# Minibinder edits against ribosomal protein uS10

The target was the bacterial small ribosomal subunit protein uS10.

Target sequence: MATKVPKKTKTSSKAKAAEEATAKLRIRVMAYESKILDLSVKQIIDTALRYDAKIQGPIPLPTEIKKYTVNRAAFVYKNAREQFEMRIHKRLIDILNPSAKVIEALTNMSLPSGVNIDVKMI

Starting binder: DEEDEEIIALRKEAIELFLELEKIMDPNDPEYNEILQNFLTVMMSPPSARAIRKMMKELREILRRNQ

Structure prediction before any mutation:
Amino acid sequence: MATKVPKKTKTSSKAKAAEEATAKLRIRVMAYESKILDLSVKQIIDTALRYDAKIQGPIPLPTEIKKYTVNRAAFVYKNAREQFEMRIHKRLIDILNPSAKVIEALTNMSLPSGVNIDVKMI
Amino acid sequence: DEEDEEIIALRKEAIELFLELEKIMDPNDPEYNEILQNFLTVMMSPPSARAIRKMMKELREILRRNQ
């Protein structure tokens, strides 16, 4: 059941106002090292708070595991196939109703290498 | 890594392009949300001149379509 029902919020006039009131920037931060991830998350939160933004966060997301099988061609290993795991740690930060100043501040940030960012607008 | 000067110039240019788009696009348009998402994703990521140039090419194309 969607939340888009009320009369004034029916389809024409009210729905616009309700959706604007709930705008969020959803930022997913991902890294292979949890220390780098936590530092990056802290920078994002500190920057947003500096400009009086409201934040929901940081929410830990399930760690993604990537497995790699390495085929060796000419080495001594006896049919052994080696598997390597890479763990991708993830956090989610929501910035509520971001102002133009918050957006500008986020674009001017310098985050460490090894961090992937994905931003969604809700 | 050339550097900080090149990246600084590219970022300034990208911001100017985005601001031009913002002037002409309806903030309620789902396409605007996609543009903002991509813009922030690139600008908040570790600096890459290649990624910024690619994004700027896309922004210019969108501007051209909406003139």

All structures and binding outcomes described here came from computational prediction rather than measurement.

## The helix 2 face near target T107 and M121

The first variant carried F39V, in binder helix 2, where the phenylalanine had rested against target T107. The edit was computed to be favorable and was kept. Valine only grazed T107, but binder R11 gained a hydrogen bond to the backbone of target M109, and binder L40 reached target L106. The benefit may have come from these neighbors settling differently.

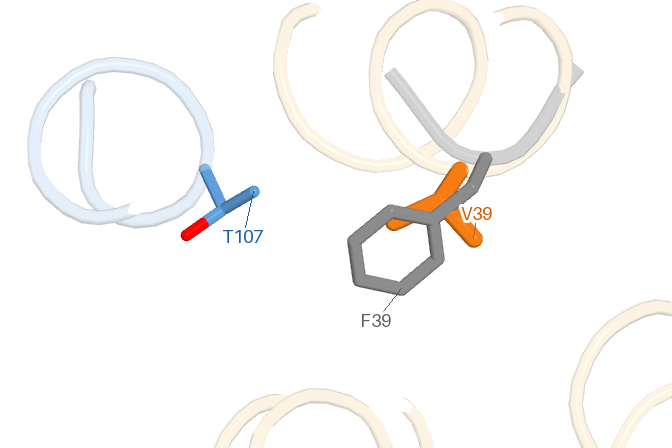
F39V beside target T107, with the old side chain in gray, the new one in orange and the target in blue. Throughout, dashed lines are the polar contacts of just the one model drawn; the text follows the consensus of the predictions, so the two can differ.

Next came N33F, L40V and M43W, all in helix 2. In the incumbent, the best design so far, N33 touched target M121, L40 lay among target L25, L106, T107 and V119, and M43 met target T107. Predicted binding was much weaker, and the edits were dropped. The binder could not be placed reliably. Shortening L40 may have hollowed out the hydrophobic contact, or either new aromatic ring may have crowded it.

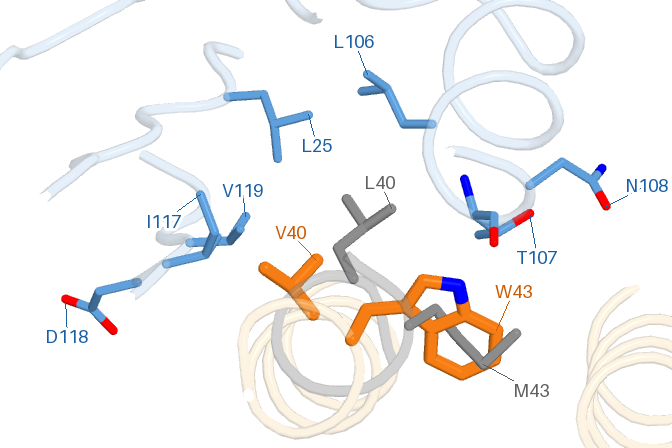
L40V and M43W overlaid on the incumbent's pose, near target L25, L106, T107 and V119.

E22M changed a helix 1 residue with no consistent target contact, while N33P replaced the asparagine against target M121. Predicted binding was stronger, and this variant became the incumbent. P33 still touched M121, M22 found no regular partner, and binder L19 now met target E104. Proline can suit the first turn of a helix and may have steadied helix 2, but neither edit was tested alone.

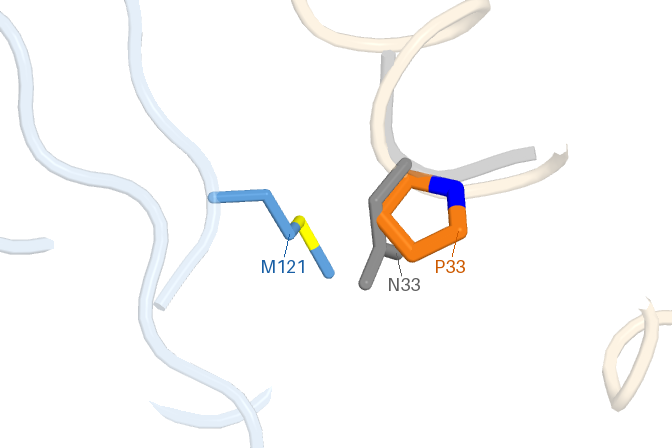
N33P next to target M121.

L36Q and M43R edited two helix 2 residues, the leucine against target I103 and M121 and the methionine against target T107. The pair was computed to be strongly unfavorable and was discarded. No dependable bound arrangement emerged. Glutamine and arginine are costly to remove from water, so either could have disrupted a contact that relied on nonpolar surface.

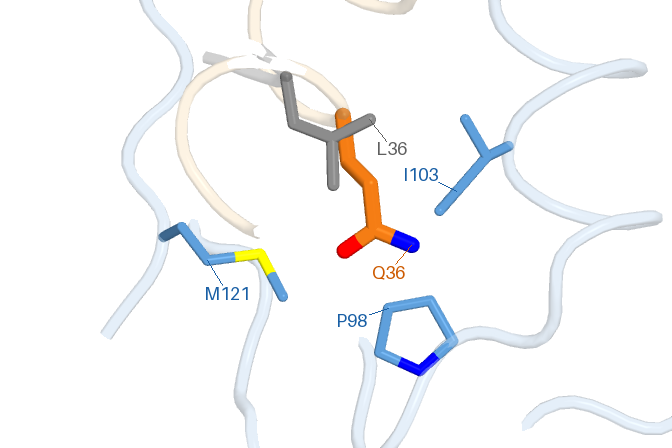
L36Q superimposed on the incumbent's pose, with target P98, I103 and M121.

## Along the target strand from I117 to M121

V39Y was combined with S45N, in the loop after helix 2. The valine had only brushed target T107, as the serine had target I117. Predicted binding strengthened, and both edits were carried forward. Y39 lay against T107 and hydrogen-bonded to it, while N45 contacted I117 and bonded to its backbone. Binder Y32 also reached target M121, although the contacts of binder R11, F18 and L19 with target M109, I103 and E104, respectively, were lost. The new hydrogen bonds plausibly outweighed those losses, and position 39 evidently had room for a ring.

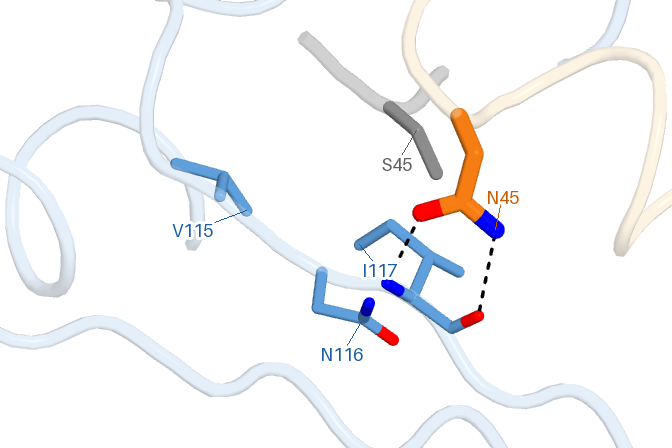
S45N alongside target V115, N116 and I117.

The next variant brought together R11H, N28A and Q37R. R11, in helix 1, had hydrogen-bonded to the backbone of target T107, and loop residue N28 had no lasting contact. Q37, in helix 2, had touched target V119 and K120 and bonded to the backbone of target M121. Predicted binding was far weaker, so the incumbent stayed. With no trustworthy model of the complex, the cause was uncertain: histidine may have been too short to replace R11, or R37 may have been repelled by target K120.

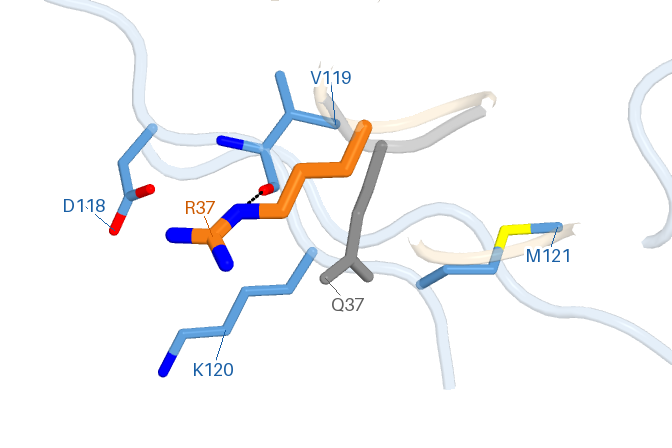
Q37R near target D118, V119, K120 and M121.

N28W, Y32M and M43H altered the same loop residue and two helix 2 positions, where Y32 had leaned on target M121 and M43 on target T107. The set was computed to be highly unfavorable and was not kept. The prediction did not settle on a binding mode. Three failed variants had now replaced M43, which suggested a preference for flexible, nonpolar methionine, though each also carried other edits.

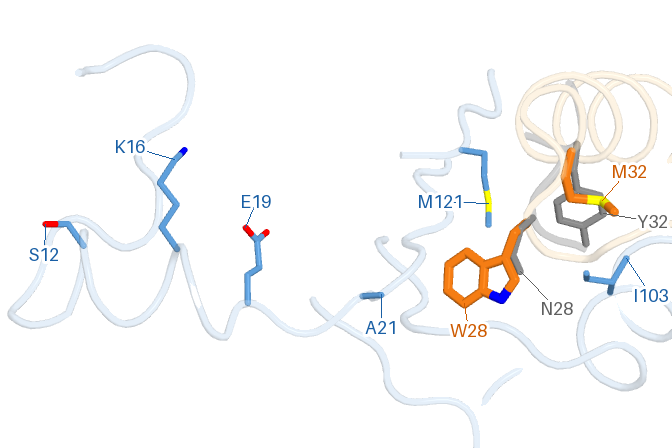
N28W and Y32M with target residues including K16, E19, I103 and M121.

N28A and L36Q were then tried together, pairing the loop position that lacked a regular partner with the leucine that touched target I103 and M121. Predicted binding weakened sharply, and the incumbent was retained. The binder's position on the target was again unresolved. Both variants containing L36Q had failed, making a polar amide among hydrophobic target side chains the likelier cause, although N28A had also appeared in an earlier failure.

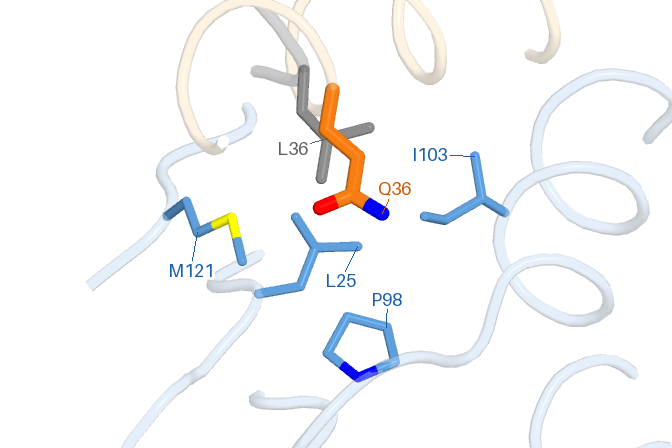
L36Q placed on the incumbent's pose, among target L25, P98, I103 and M121.

Y32S and N45E lay at opposite ends of helix 2. Y32 had contacted target M121, and N45 had touched target I117 and bonded to its backbone. This variant was computed to be very unfavorable and was set aside. S32 lost contact with the target, whereas E45 kept the backbone bond and also touched target N116. Binder Q37 and P46 gained contacts with target M121 and S113, respectively. These additions apparently could not offset the loss of the aromatic ring, the cost of a charge beside the strand, or both.

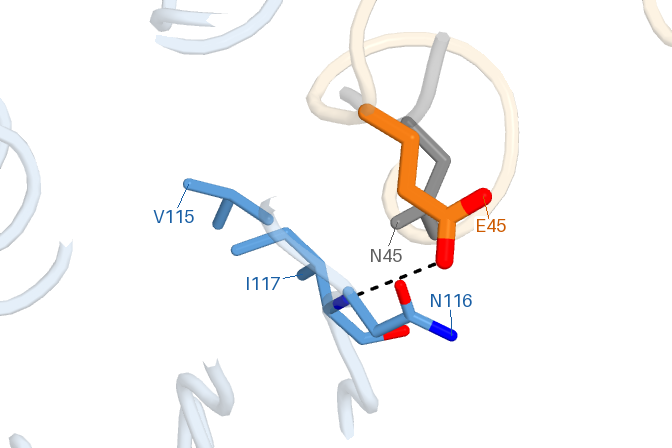
N45E beside target V115, N116 and I117.

## Helix 1, the N-terminus and the middle of helix 2

L19R was paired with Q37G. L19, in helix 1, no longer had a consistent contact, while Q37 lay against target V119 and K120 and bonded to the backbone of target M121. Predicted binding was stronger, and both edits entered the incumbent. R19 formed a salt bridge with target E104, and G37 only skimmed V119 and K120. The charge pair may have more than repaid the lost hydrogen bond, or glycine may have eased the fit of helix against strand.

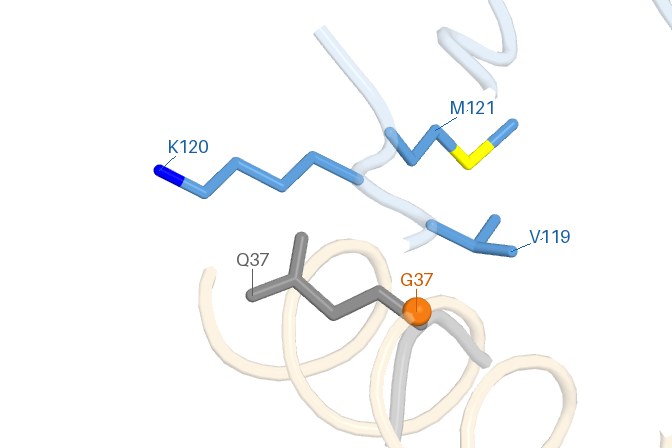
Q37G opposite target V119, K120 and M121.

D1S changed the binder's first residue, which had no stable contact with the target. It was computed to be favorable and was adopted. Serine did not engage the target either, so the contacts did not explain the gain.

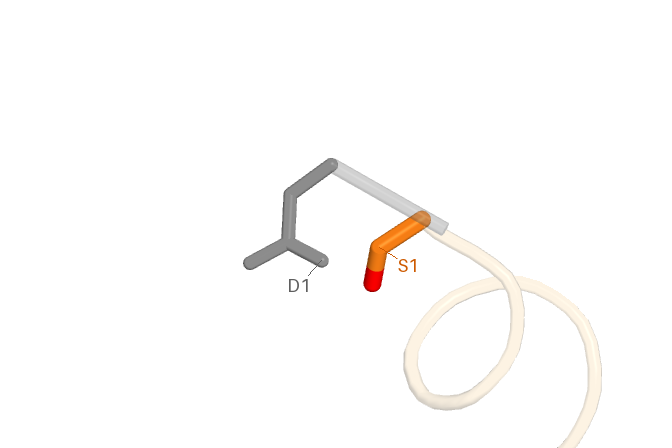
D1S, with no target residue near enough to be shown.

## The hydrophobic patch and its flanking loops

M44L replaced the helix 2 methionine that reached target I44, L106 and I117. Predicted binding was weaker, and methionine was retained. Leucine kept the L106 and I117 contacts but lost target I44. Since both side chains are hydrophobic, the longer, unbranched reach of methionine was probably what mattered.

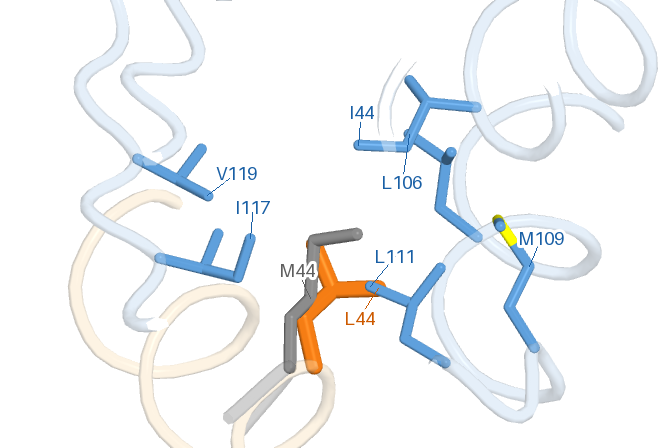
Binder edit M44L among target I44, L106, M109, L111, I117 and V119.

I24L and L36V followed. I24, in helix 1, had no persistent target contact, while L36 by now sat against target L25, I103 and M121. The computed effect was strongly unfavorable, and neither edit was kept. V36 made only a glancing contact with I103, and L24 stayed out of the interface. Binder R11 and I15 lost their hold on target T107, and the salt bridge from binder R19 to target E104 disappeared. Valine was probably too short to fill the site, with effects that spread to helix 1, though I24L could have contributed.

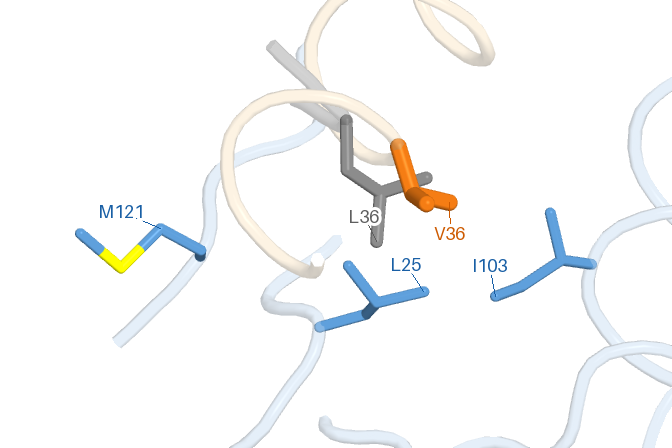
L36V facing target L25, I103 and M121.

N28G edited the loop before helix 2, at a residue with no regular target partner. Predicted binding was essentially unchanged, and the incumbent kept its asparagine. Glycine likewise made no lasting contact, suggesting that the N28 side chain contributed little.

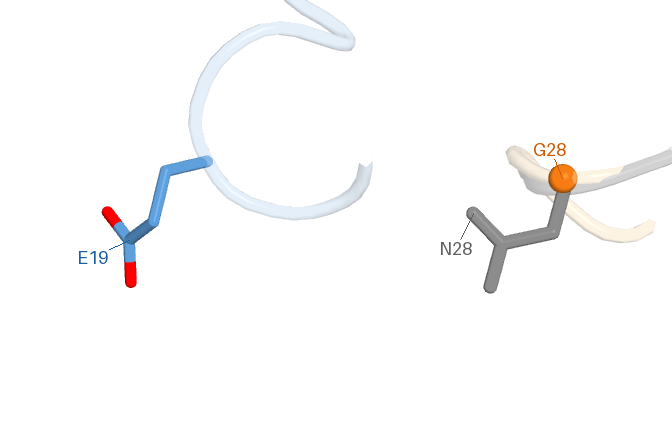
N28G with target E19.

N45L replaced the loop asparagine that touched target I117 and hydrogen-bonded to its backbone. The edit was computed to be unfavorable and was dropped. Leucine lay against target N116 and I117 without the hydrogen bond. Binder M44 gained target L111, while binder L36 lost target L25. An exposed strand backbone offers polar partners, so an amide probably suited this spot better than extra hydrocarbon.

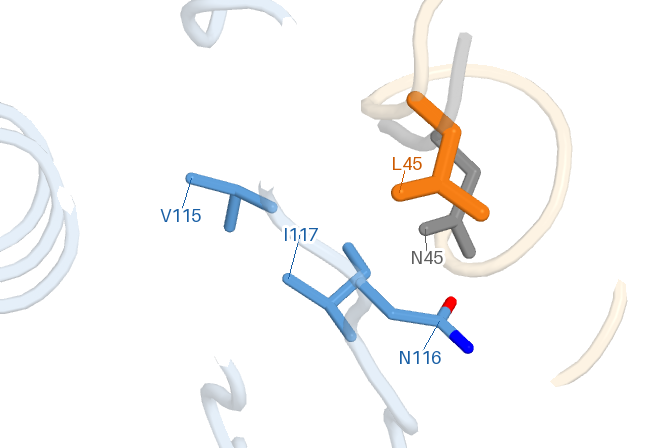
N45L next to target V115, N116 and I117.

## Helix 3 and the length of helix 2

P33K, M55V and M56I were made together. P33 had touched target M121, and neither methionine, both in helix 3, had a sustained target contact. Predicted binding was stronger, and the variant became the incumbent. K33 stayed against M121, while V55 and I56 remained outside the interface. Binder M22 gained a contact with target A100, and binder Y32 lost its contact with M121. A small shift in seating may have helped, but it could not be traced to any one edit.

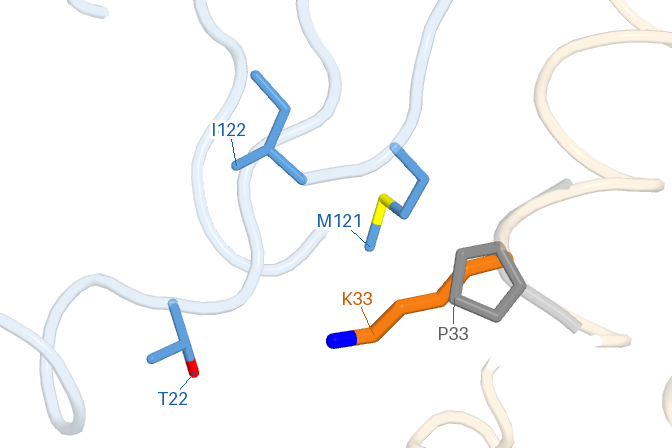
P33K near target T22, M121 and I122.

R19Y, L36F and T41F changed three interface residues. R19 had paired with target E104, L36 had nestled against target L25, I103 and M121, and T41, in helix 2, had bonded to the backbone of target V119. Predicted binding was much weaker, and the edits were rejected. No reliable complex was obtained. Tyrosine could not supply the salt bridge, F41 had no hydroxyl for hydrogen bonding, and F36 may have overfilled its site; any of these could have been responsible.

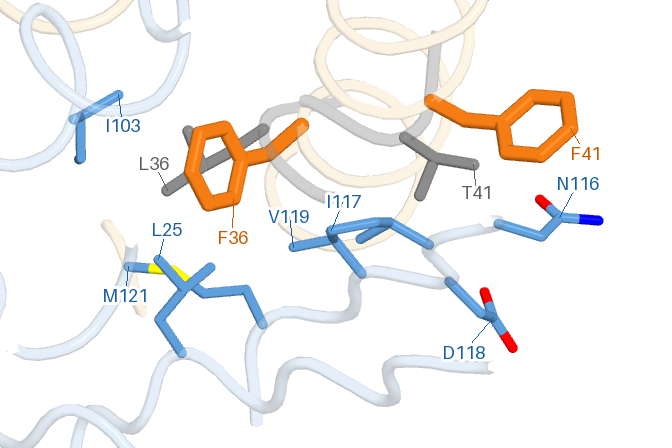
L36F and T41F with target residues including L25, I103, V119 and M121.

## The whole interface

The best design was the incumbent formed by P33K, M55V and M56I. Relative to the start, it carried D1S, L19R, E22M, N33K, Q37G, F39Y, S45N, M55V and M56I. Its predicted binding was far stronger than that of the starting binder, and its interface was modelled with confidence.

Final binder: SEEDEEIIALRKEAIELFRELMKIMDPNDPEYKEILGNYLTVMMNPPSARAIRKVIKELREILRRNQ

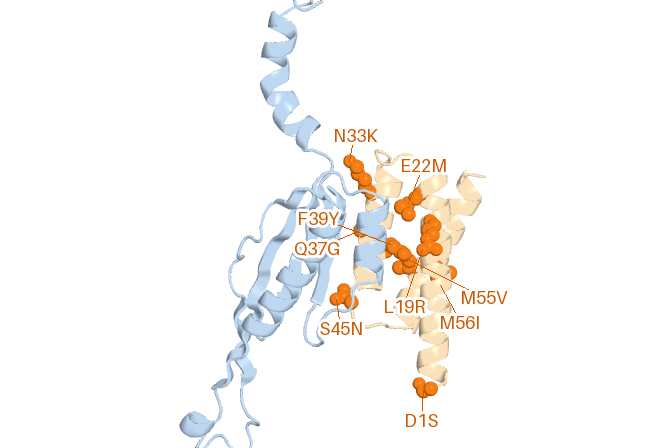
The final complex, with the target in pale blue, the binder in pale orange and side chains that differ from the start as orange spheres.

The predictions favored a hydrophobic face on binder helix 2: L36 against target L25, I103 and M121, L40 against target L25, L106 and V119, and a long methionine at 44 reaching target I44, L106 and I117. Binder I15, Y39 and M43 surrounded target T107, although the Y39 hydrogen bond was absent from the final model.

Around that face, they favored polar side chains with specific partners. Binder T41 and N45 bonded to the target backbone at V119 and I117, binder R11 bonded to it at T107, and the positive charge of binder R19 matched target E104. Binder position 33 accepted both proline and lysine, and position 37 needed no side chain.

Single edits argued against shortening binder M44 to leucine or making N45 hydrophobic. The largest predicted losses came from combined edits, so their lessons were less certain. They chiefly disfavored polar, shorter or bulkier replacements for binder L36, and charged or aromatic replacements for binder M43.